# An antibody Fv against an actinomycete acyl carrier protein

A tryptophan on one helix was the landmark of this site, a stretch of helices and loops on an acyl carrier protein from Actinomycetes. The binder was an antibody Fv. None of these designs was made or assayed; both structures and binding effects are predictions.

Target: MGLGVPSRDEVAQQFERLLSGAVGRDVVDRWAGRFFVEDVDVADPVVWRALGRLYGIDLLDGPGGEYLHGLDQVAEWLSELRAGDGRL

Starting Fv: VH: QVQLVQSGAEVKKPGASVKVSCKASGYIFTRHDINWVRQATGQGLEWMGGMDPDDGSTGYAQKFQGRVTMTTNTAISTAYMELSSLRSEDTAVYYCVRVIFFYPFYTQLYIFHPWGQGTLVTVSS VL: QSVLTQPPSASGTPGQRVTISCSGSSSNIENYYISWYQQLPGTAPKLLIYSNDERPSGVPDRFSGSKSGTSASLAIGGLQSEDEADYYCAAWDSDLSGGGVFGGGTRLTVL

Predicted structure:
Amino acid sequence: MGLGVPSRDEVAQQFERLLSGAVGRDVVDRWAGRFFVEDVDVADPVVWRALGRLYGIDLLDGPGGEYLHGLDQVAEWLSELRAGDGRL
Amino acid sequence: QVQLVQSGAEVKKPGASVKVSCKASGYIFTRHDINWVRQATGQGLEWMGGMDPDDGSTGYAQKFQGRVTMTTNTAISTAYMELSSLRSEDTAVYYCVRVIFFYPFYTQLYIFHPWGQGTLVTVSS
Amino acid sequence: QSVLTQPPSASGTPGQRVTISCSGSSSNIENYYISWYQQLPGTAPKLLIYSNDERPSGVPDRFSGSKSGTSASLAIGGLQSEDEADYYCAAWDSDLSGGGVFGGGTRLTVL
Repeated sequence: MGLGVPSRDEVAQQFERLLSGAVGRDVVDRWAGRFFVEDVDVADPVVWRALGRLYGIDLLDGPGGEYLHGLDQVAEWLSELRAGDGRL
Repeated sequence: QVQLVQSGAEVKKPGASVKVSCKASGYIFTRHDINWVRQATGQGLEWMGGMDPDDGSTGYAQKFQGRVTMTTNTAISTAYMELSSLRSEDTAVYYCVRVIFFYPFYTQLYIFHPWGQGTLVTVSS
Repeated sequence: QSVLTQPPSASGTPGQRVTISCSGSSSNIENYYISWYQQLPGTAPKLLIYSNDERPSGVPDRFSGSKSGTSASLAIGGLQSEDEADYYCAAWDSDLSGGGVFGGGTRLTVL
């Protein structure tokens, strides 16, 4: 699968799948990370910021700790991504 | 393609300073940190420190605290590392390297990519 | 003080599978991503593995990474003469004030 620039809708779908539990955090983390490591030219700063919030989403706050960002934060980030869609 | 291109080799006397430049291209310079790593001949990689070009913040390894200064000029997408009070044991290849980090501040994901070609600094009397 | 420990050398013959270990602690490998770098003689290091087991484009699939507990492993299958290089693991370490740490490096010889 070649890496194209993801649309805001495609990124929003990843947030939705996290929130619903349809995919694990590690799956979304690995999906997002390829855009950074492969230097995909993501010119839209709203999409870039959203990808950055997803890459690392499976990180814990210390051994045996909770995730650094809870689902309430993930939901807030999805709302921000969608509001940006209406302004461009 | 992303590239980091470093300034040329330097020969210095003990007590002098050296400033190595690292010009970045192929990405938005302020999106990722630049770190500096050195390698003496036949030795391993030694992390020296890093800098966030977006806000100018720095973090230096304890060994170099007080001798190293890392700066950037974002207008020309260039990072600099200056090492003062040079000694013979500072003879090494100095690399700049981009650190892929993930907003906001997932600095725990330390991935060094790509590396500059390296700058040999020789300190001899 | 946490450090990443690698064997100083490894060897194999063409076609073999070789593994290189990287031992750390809960302040680095256990809780955070590990990456691997290949340094061919006279060149800059190159990213080989990121996020424990992901390969960037251009890295052959005979290179693989894994992580268990406080240890990580780089495996090189189908060993080739051009794999002769130094290999480094790296991770973030929570005890080092936001600094990255490298393993001591492993010199791989292809016999």

Numbering is sequential along each chain. Binder residues are marked VH or VL, and unmarked residues belong to the target.

## The surface around Tyr55 and Trp48

With VH p.Leu109Ile, the binder likely ranked above the starting Fv, and the substitution was kept. This CDR-H3 leucine had packed against Tyr55 and Leu59, whereas isoleucine rested on Tyr55 alone. Its branched shape may have fitted better, but the contacts did not explain the gain.

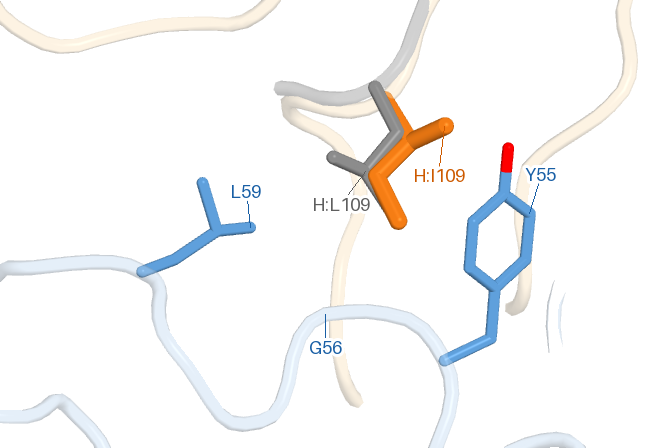
VH p.Leu109Ile near Tyr55, Gly56 and Leu59, with the old side chain gray, the new one orange and target residues blue. The close-ups each come from a single predicted structure, whose polar contacts are dashed; a bond that most other predictions lack is treated as absent in the text.

VL p.Tyr33Trp lowered predicted affinity and was dropped. The CDR-L1 tyrosine had hydrogen-bonded to Asp29 and Asp58. Tryptophan added packing against Tyr55 and Gly56 but lost those bonds, suggesting that the acidic pair needed a polar partner more than a larger ring.

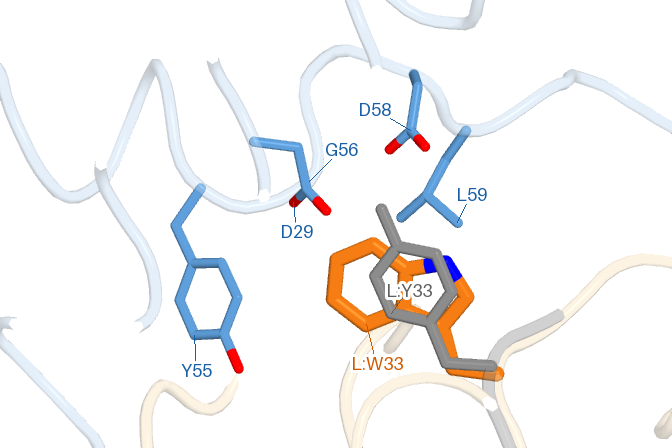
VL p.Tyr33Trp beside Asp29, Tyr55, Asp58 and Leu59.

VH p.His32Tyr/VL p.Ser26Met appeared to leave predicted binding unchanged. Both original residues had only grazed the target. The tyrosine now packed on Trp48 and the methionine on Pro63, but this extra contact brought no evident benefit, and neither was retained.

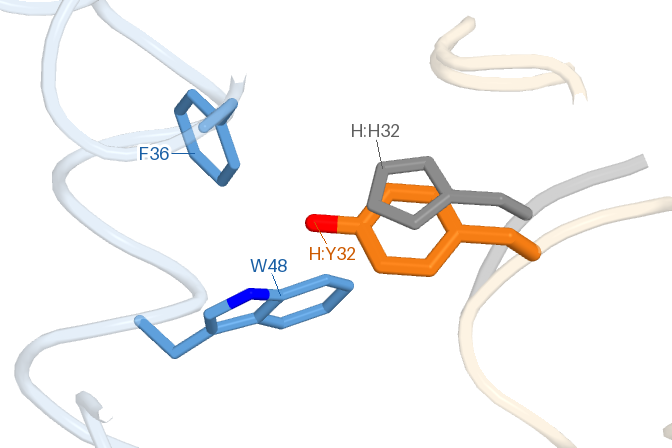
VH p.His32Tyr near Phe36 and Trp48.

For VH p.Phe102Tyr/VH p.Ile109Glu/VL p.Tyr32Ile/VL p.Ser51Asn, predicted binding worsened sharply. The complex could not be modelled reliably, so the new contacts were unknown. VH Phe102 had lain against Phe36 and Gly52, and VH Ile109 against Tyr55. Adding polarity and charge there was plausibly costly, though no substitution could be singled out.

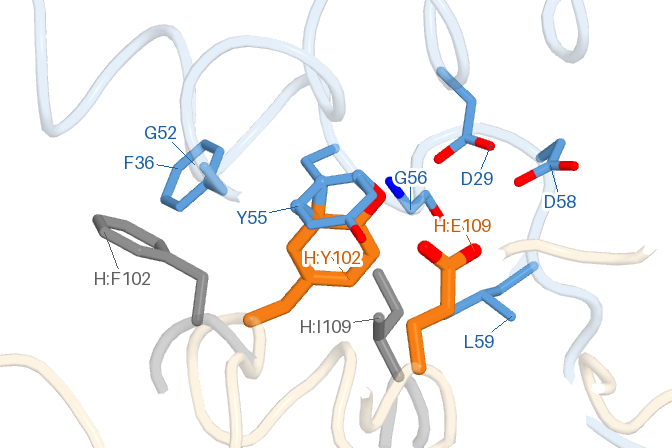
VH p.Phe102Tyr and VH p.Ile109Glu near Phe36, Gly52, Tyr55 and Leu59.

The modelled grip of the VH p.Arg31Leu/VL p.Ser26Met variant loosened greatly, again without a trustworthy pose. In CDR-H1, VH Arg31 had packed on Trp48 and hydrogen-bonded to the Val42 backbone, a bond that a leucine side chain cannot make. Since the methionine had been tolerated earlier, losing the arginine was the likelier cause.

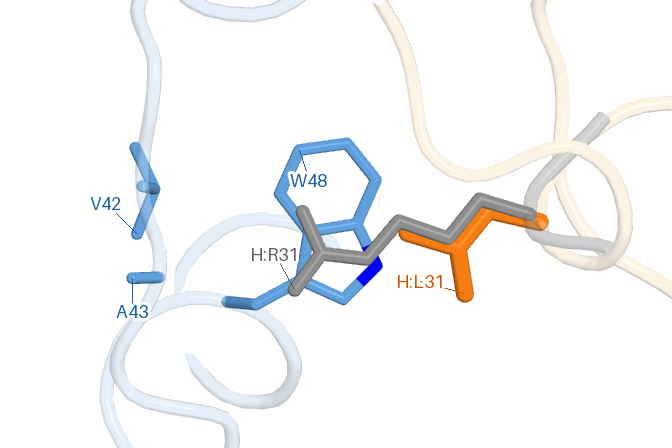
VH p.Arg31Leu, laid onto the earlier design's pose, near Val42, Ala43 and Trp48.

## The acidic residues Asp29, Asp58 and Asp39

Against the target, the VH p.Gln108Arg/VL p.Tyr33Lys/VL p.Glu54Gln form was predicted to outperform the best design so far, and it took over. VL Lys33 replaced the tyrosine's hydrogen bonds with salt bridges to Asp29 and Asp58 while still packing on Leu59. VL Gln54 stayed against Arg30 without the former salt bridge, and VH Arg108, like the glutamine, only brushed Leu59 and Leu68. Charge pairing by the lysine was an attractive explanation, but it was not isolated.

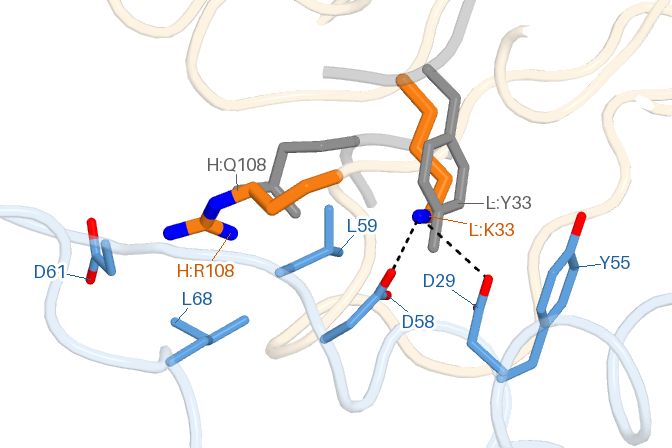
VL p.Tyr33Lys and VH p.Gln108Arg near Asp29, Asp58, Leu59 and Leu68.

With VH p.Tyr27Phe/VH p.Arg31Gln/VH p.Arg108Lys/VL p.Pro56Ser, the binder likely fell far below the best design so far. VH Gln31 preserved the contacts with Val42 and Trp48, although it lacked the charge. The other substitutions shed faint contacts with Asp39, Leu68, Val37 and Glu38. Elsewhere, VL Ser57 lost its hydrogen bonds to Glu38 and VH Phe102 left Phe36, so the damage may have been distributed.

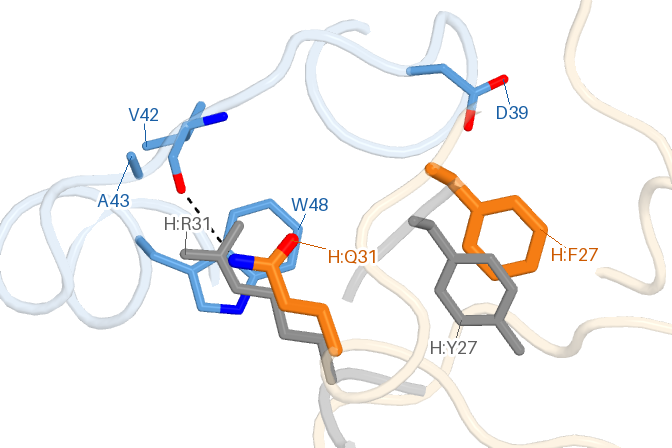
VH p.Arg31Gln and VH p.Tyr27Phe near Asp39, Val42, Ala43 and Trp48.

## The CDR-H3 tip and the Arg53 patch

VH p.Phe101Gly/VH p.Phe105Tyr/VH p.Thr107Asn/VL p.Asn31Ile raised predicted affinity, and all were carried forward. VH Phe105 had made no stable contact. The tyrosine hydrogen-bonded to the Arg53 backbone and packed among Arg53, Tyr55, Gly56, Leu59, Leu68 and His69, a patch that VH Tyr106 had occupied in the starting Fv. VL Ile31 settled on Gly62 and Pro63, where the asparagine had only skimmed Leu59 and Leu60. VH positions 101 and 107 stayed clear of the target but may have reshaped the loop, so credit could not be divided.

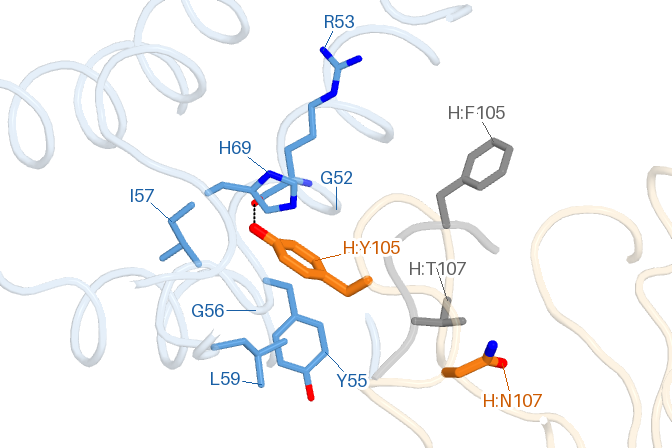
VH p.Phe105Tyr and VH p.Thr107Asn near Arg53, Tyr55, Leu59 and His69, with the old binder laid onto the new pose.

VH p.Arg31Asp/VH p.Pro104Asp/VH p.Tyr105Phe appeared to impair binding in the prediction and was discarded. VH Asp31 hydrogen-bonded to Trp48 but gave up Val42, and VH Asp104 traded packing on Arg53 and Trp77 for a salt bridge with Arg49. Lacking a hydroxyl, VH Phe105 lost the backbone bond and lay on just Arg53 and Trp77. The new polar contacts apparently did not repay these losses.

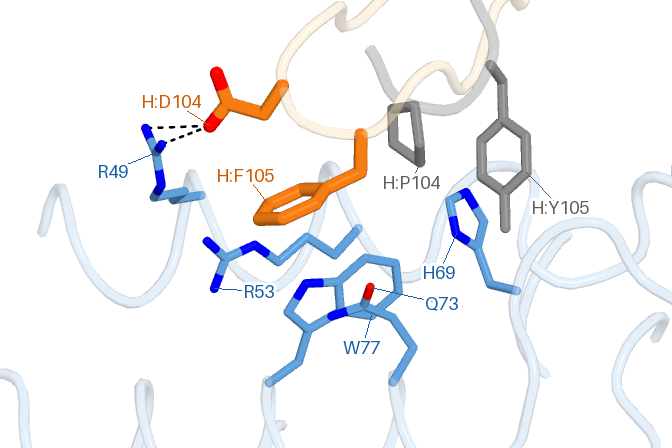
VH p.Tyr105Phe and VH p.Pro104Asp near Arg49, Arg53 and Trp77, with the old binder laid onto the new pose.

For VH p.Arg31Pro/VH p.Tyr105Phe/VL p.Tyr50Thr, predicted binding deteriorated severely. The proline lost hold of Val42 and Trp48, and the phenylalanine retained only a glancing contact with His69. VL Thr50, in the framework, still packed on Val37. Some contacts appeared elsewhere, but disengaging both VH positions probably outweighed them.

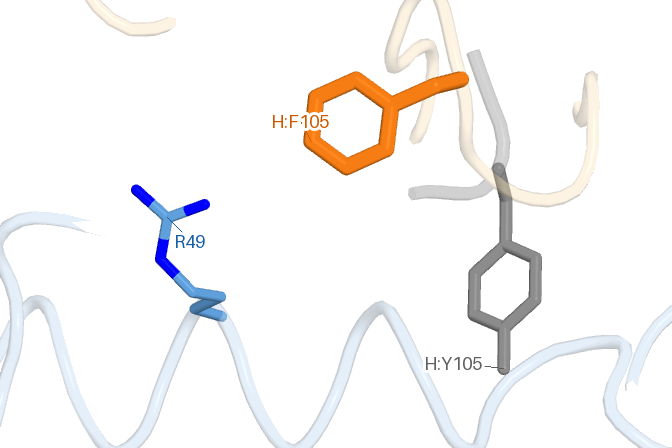
VH p.Tyr105Phe with Arg49, the old binder laid onto the new pose.

## The VL loops and the stretch from Arg30 to Trp48

The modelled grip of the VL p.Tyr32Leu/VL p.Leu96Gly variant tightened, making it the best design so far. Neither position, in CDR-L1 or CDR-L3, had a stable target contact before or after. However, VH Arg31 gained a hydrogen bond to the Ala43 backbone and VH His113 to the Val37 backbone, while VH Phe102 left Gly52. The effect was presumably indirect, perhaps a small reseating of the Fv.

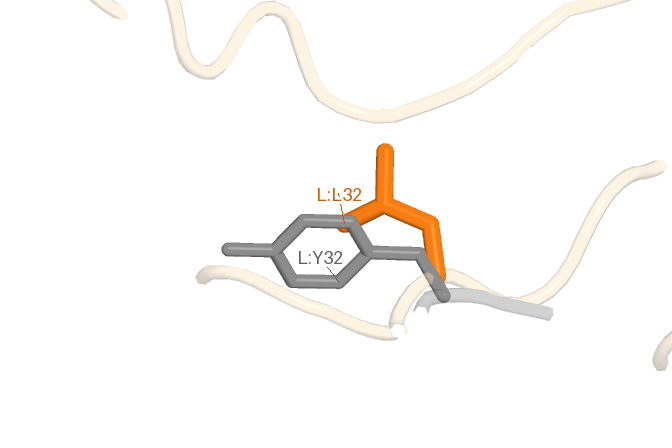
VL p.Tyr32Leu, with no target residue close enough to be drawn.

The VL p.Gln54Glu form was predicted to perform on a par with the best design so far, and glutamine stayed. This CDR-L2 reversion kept the packing on Arg30 and restored the salt bridge, whose value may have been offset by desolvation. It also suggested that the earlier gain had come from VL Lys33, VH Arg108 or both.

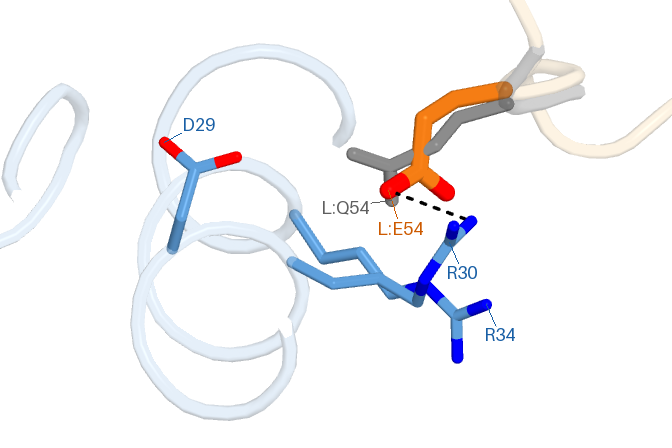
VL p.Gln54Glu near Asp29, Arg30 and Arg34.

With VH p.Arg31Leu/VL p.Glu30Arg, the binder likely ranked far below the best design so far. Leucine still packed on Trp48 but lost the backbone bonds to Val42 and Ala43. VL Arg30 merely grazed Leu60 and Pro63, where the glutamate had packed on the proline. As with the earlier leucine design, hydrophobic bulk seemed a poor replacement for VH Arg31.

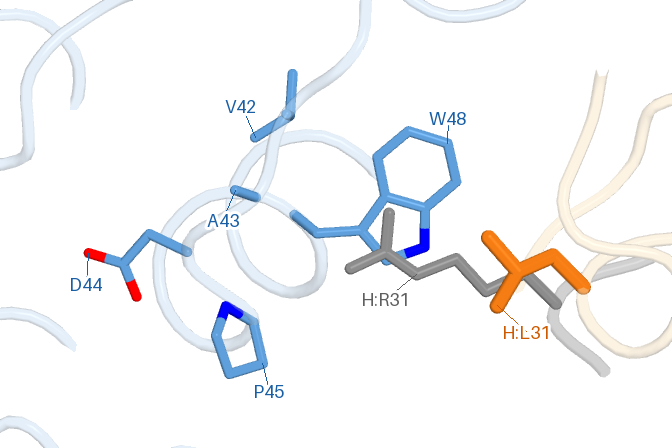
VH p.Arg31Leu near Val42, Ala43, Asp44 and Trp48.

VH p.Arg98Ser left predicted affinity about the same and was not adopted. The salt bridge from the base of CDR-H3 to Asp39 disappeared, and serine made no lasting contact. VH His113 picked up a hydrogen bond to Asp39, which may have compensated.

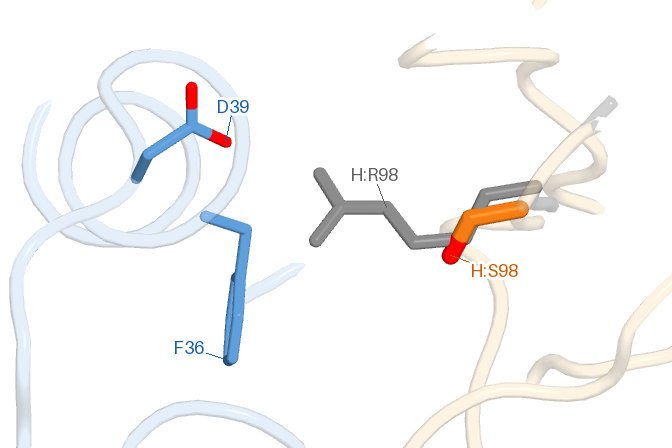
VH p.Arg98Ser near Phe36 and Asp39.

VL p.Tyr50Phe/VL p.Asp53Glu appeared to have little effect on modelled binding and was set aside. Phenylalanine still packed on Val37, glutamate still paired with Arg30, and the VL Arg55 backbone gained a bond to Arg34. Both substitutions preserved the chemistry in use, consistent with the unchanged result.

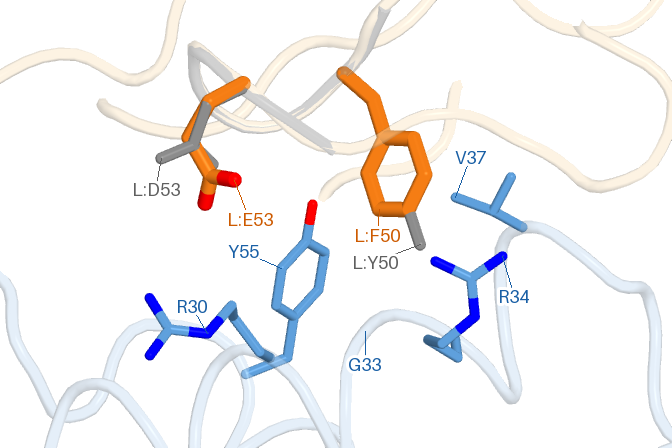
VL p.Tyr50Phe and VL p.Asp53Glu near Arg30, Arg34 and Val37.

## The Val42 loop and Trp77

For VH p.Arg31Lys/VH p.Tyr103Trp/VL p.Glu30Asp/VL p.Ser57Ile, predicted binding worsened greatly. VH Lys31 kept Val42 and Trp48 but missed Ala43, and the shorter VL Asp30 no longer reached Pro63. VH Trp103 remained peripheral, while VL Ile57 kept the backbone bond to Glu38 and added packing there. Positive charge alone may not have replaced arginine's broad guanidinium group, although the accompanying substitutions left that uncertain.

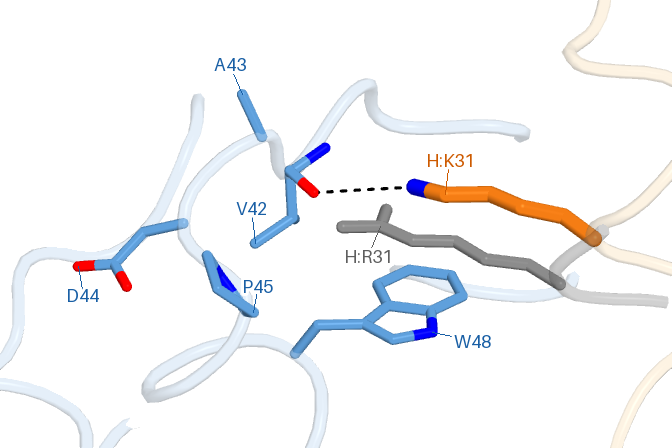
VH p.Arg31Lys near Val42, Ala43, Asp44 and Trp48.

The modelled grip of the VH p.Pro104Lys variant loosened, so the proline stayed. It had packed on His69 and Trp77, whereas lysine found no stable partner. VH Asn107 gained bonds to the Gly52 and Tyr55 backbones, but VH Tyr105 lost Arg53 and VH Arg31 lost Ala43. The proline's rigid ring probably helped position the neighbouring tyrosine.

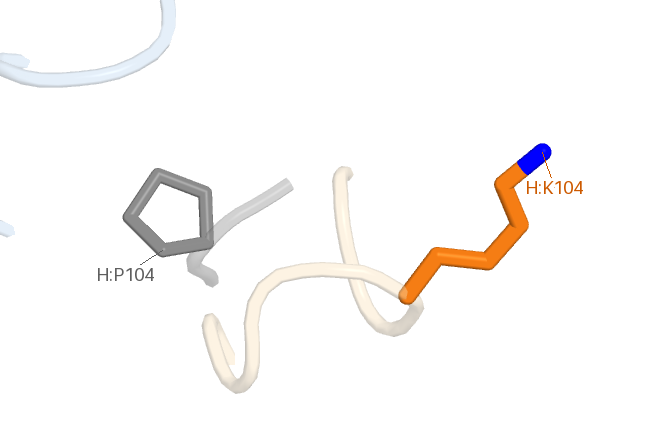
VH p.Pro104Lys, with the old binder laid onto the new pose and no target residue close enough to be drawn.

## What this target wants from a binder

The best design overall was the one that introduced VL p.Tyr32Leu/VL p.Leu96Gly. It also carried VH p.Phe101Gly/p.Phe105Tyr/p.Thr107Asn/p.Gln108Arg/p.Leu109Ile and VL p.Asn31Ile/p.Tyr33Lys/p.Glu54Gln. It was predicted to bind far better than the starting Fv, with a confidently modelled interface.

Final Fv: VH: QVQLVQSGAEVKKPGASVKVSCKASGYIFTRHDINWVRQATGQGLEWMGGMDPDDGSTGYAQKFQGRVTMTTNTAISTAYMELSSLRSEDTAVYYCVRVIGFYPYYNRIYIFHPWGQGTLVTVSS VL: QSVLTQPPSASGTPGQRVTISCSGSSSNIEILKISWYQQLPGTAPKLLIYSNDQRPSGVPDRFSGSKSGTSASLAIGGLQSEDEADYYCAAWDSDGSGGGVFGGGTRLTVL

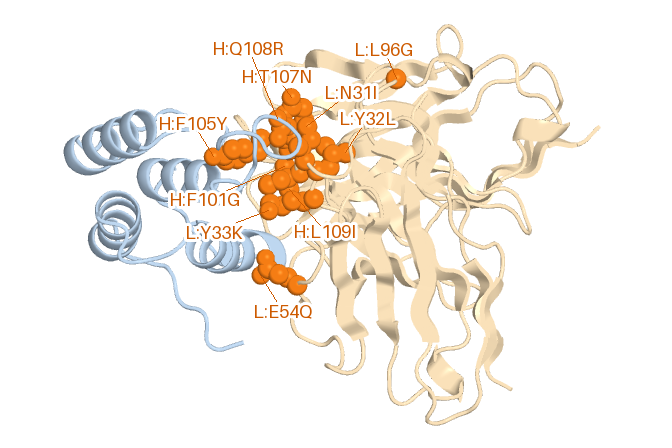
The final complex, with the target pale blue, the binder pale orange and side chains that differ from the start shown as orange spheres.

The predictions favored arginine at VH 31, lying on Trp48 and bonding to the Val42 and Ala43 backbones. Every design that replaced it fared worse, though always alongside other substitutions. In CDR-H3 they favored VH Pro104 against His69 and Trp77, VH Tyr105 bonded to the Arg53 backbone, and hydrophobic side chains at VH 100, 102 and 109 covering Phe36, Val37, Tyr55 and Leu59. VH Arg108 added packing on Leu59 and Leu68 and a bond to the Leu60 backbone.

On the VL side, the predictions favored lysine at 33 for Asp29 and Asp58, with VL Glu30 and VL Ile31 against Pro63. The salt bridges from VH 98 and VL 54 seemed dispensable, and conservative substitutions at VL 50 and 53 were tolerated. The changes to avoid were tryptophan at VL 33, a charged residue in place of VH Pro104 and, less certainly, removing the hydroxyl of VH Tyr105 or putting an acid at VH 109.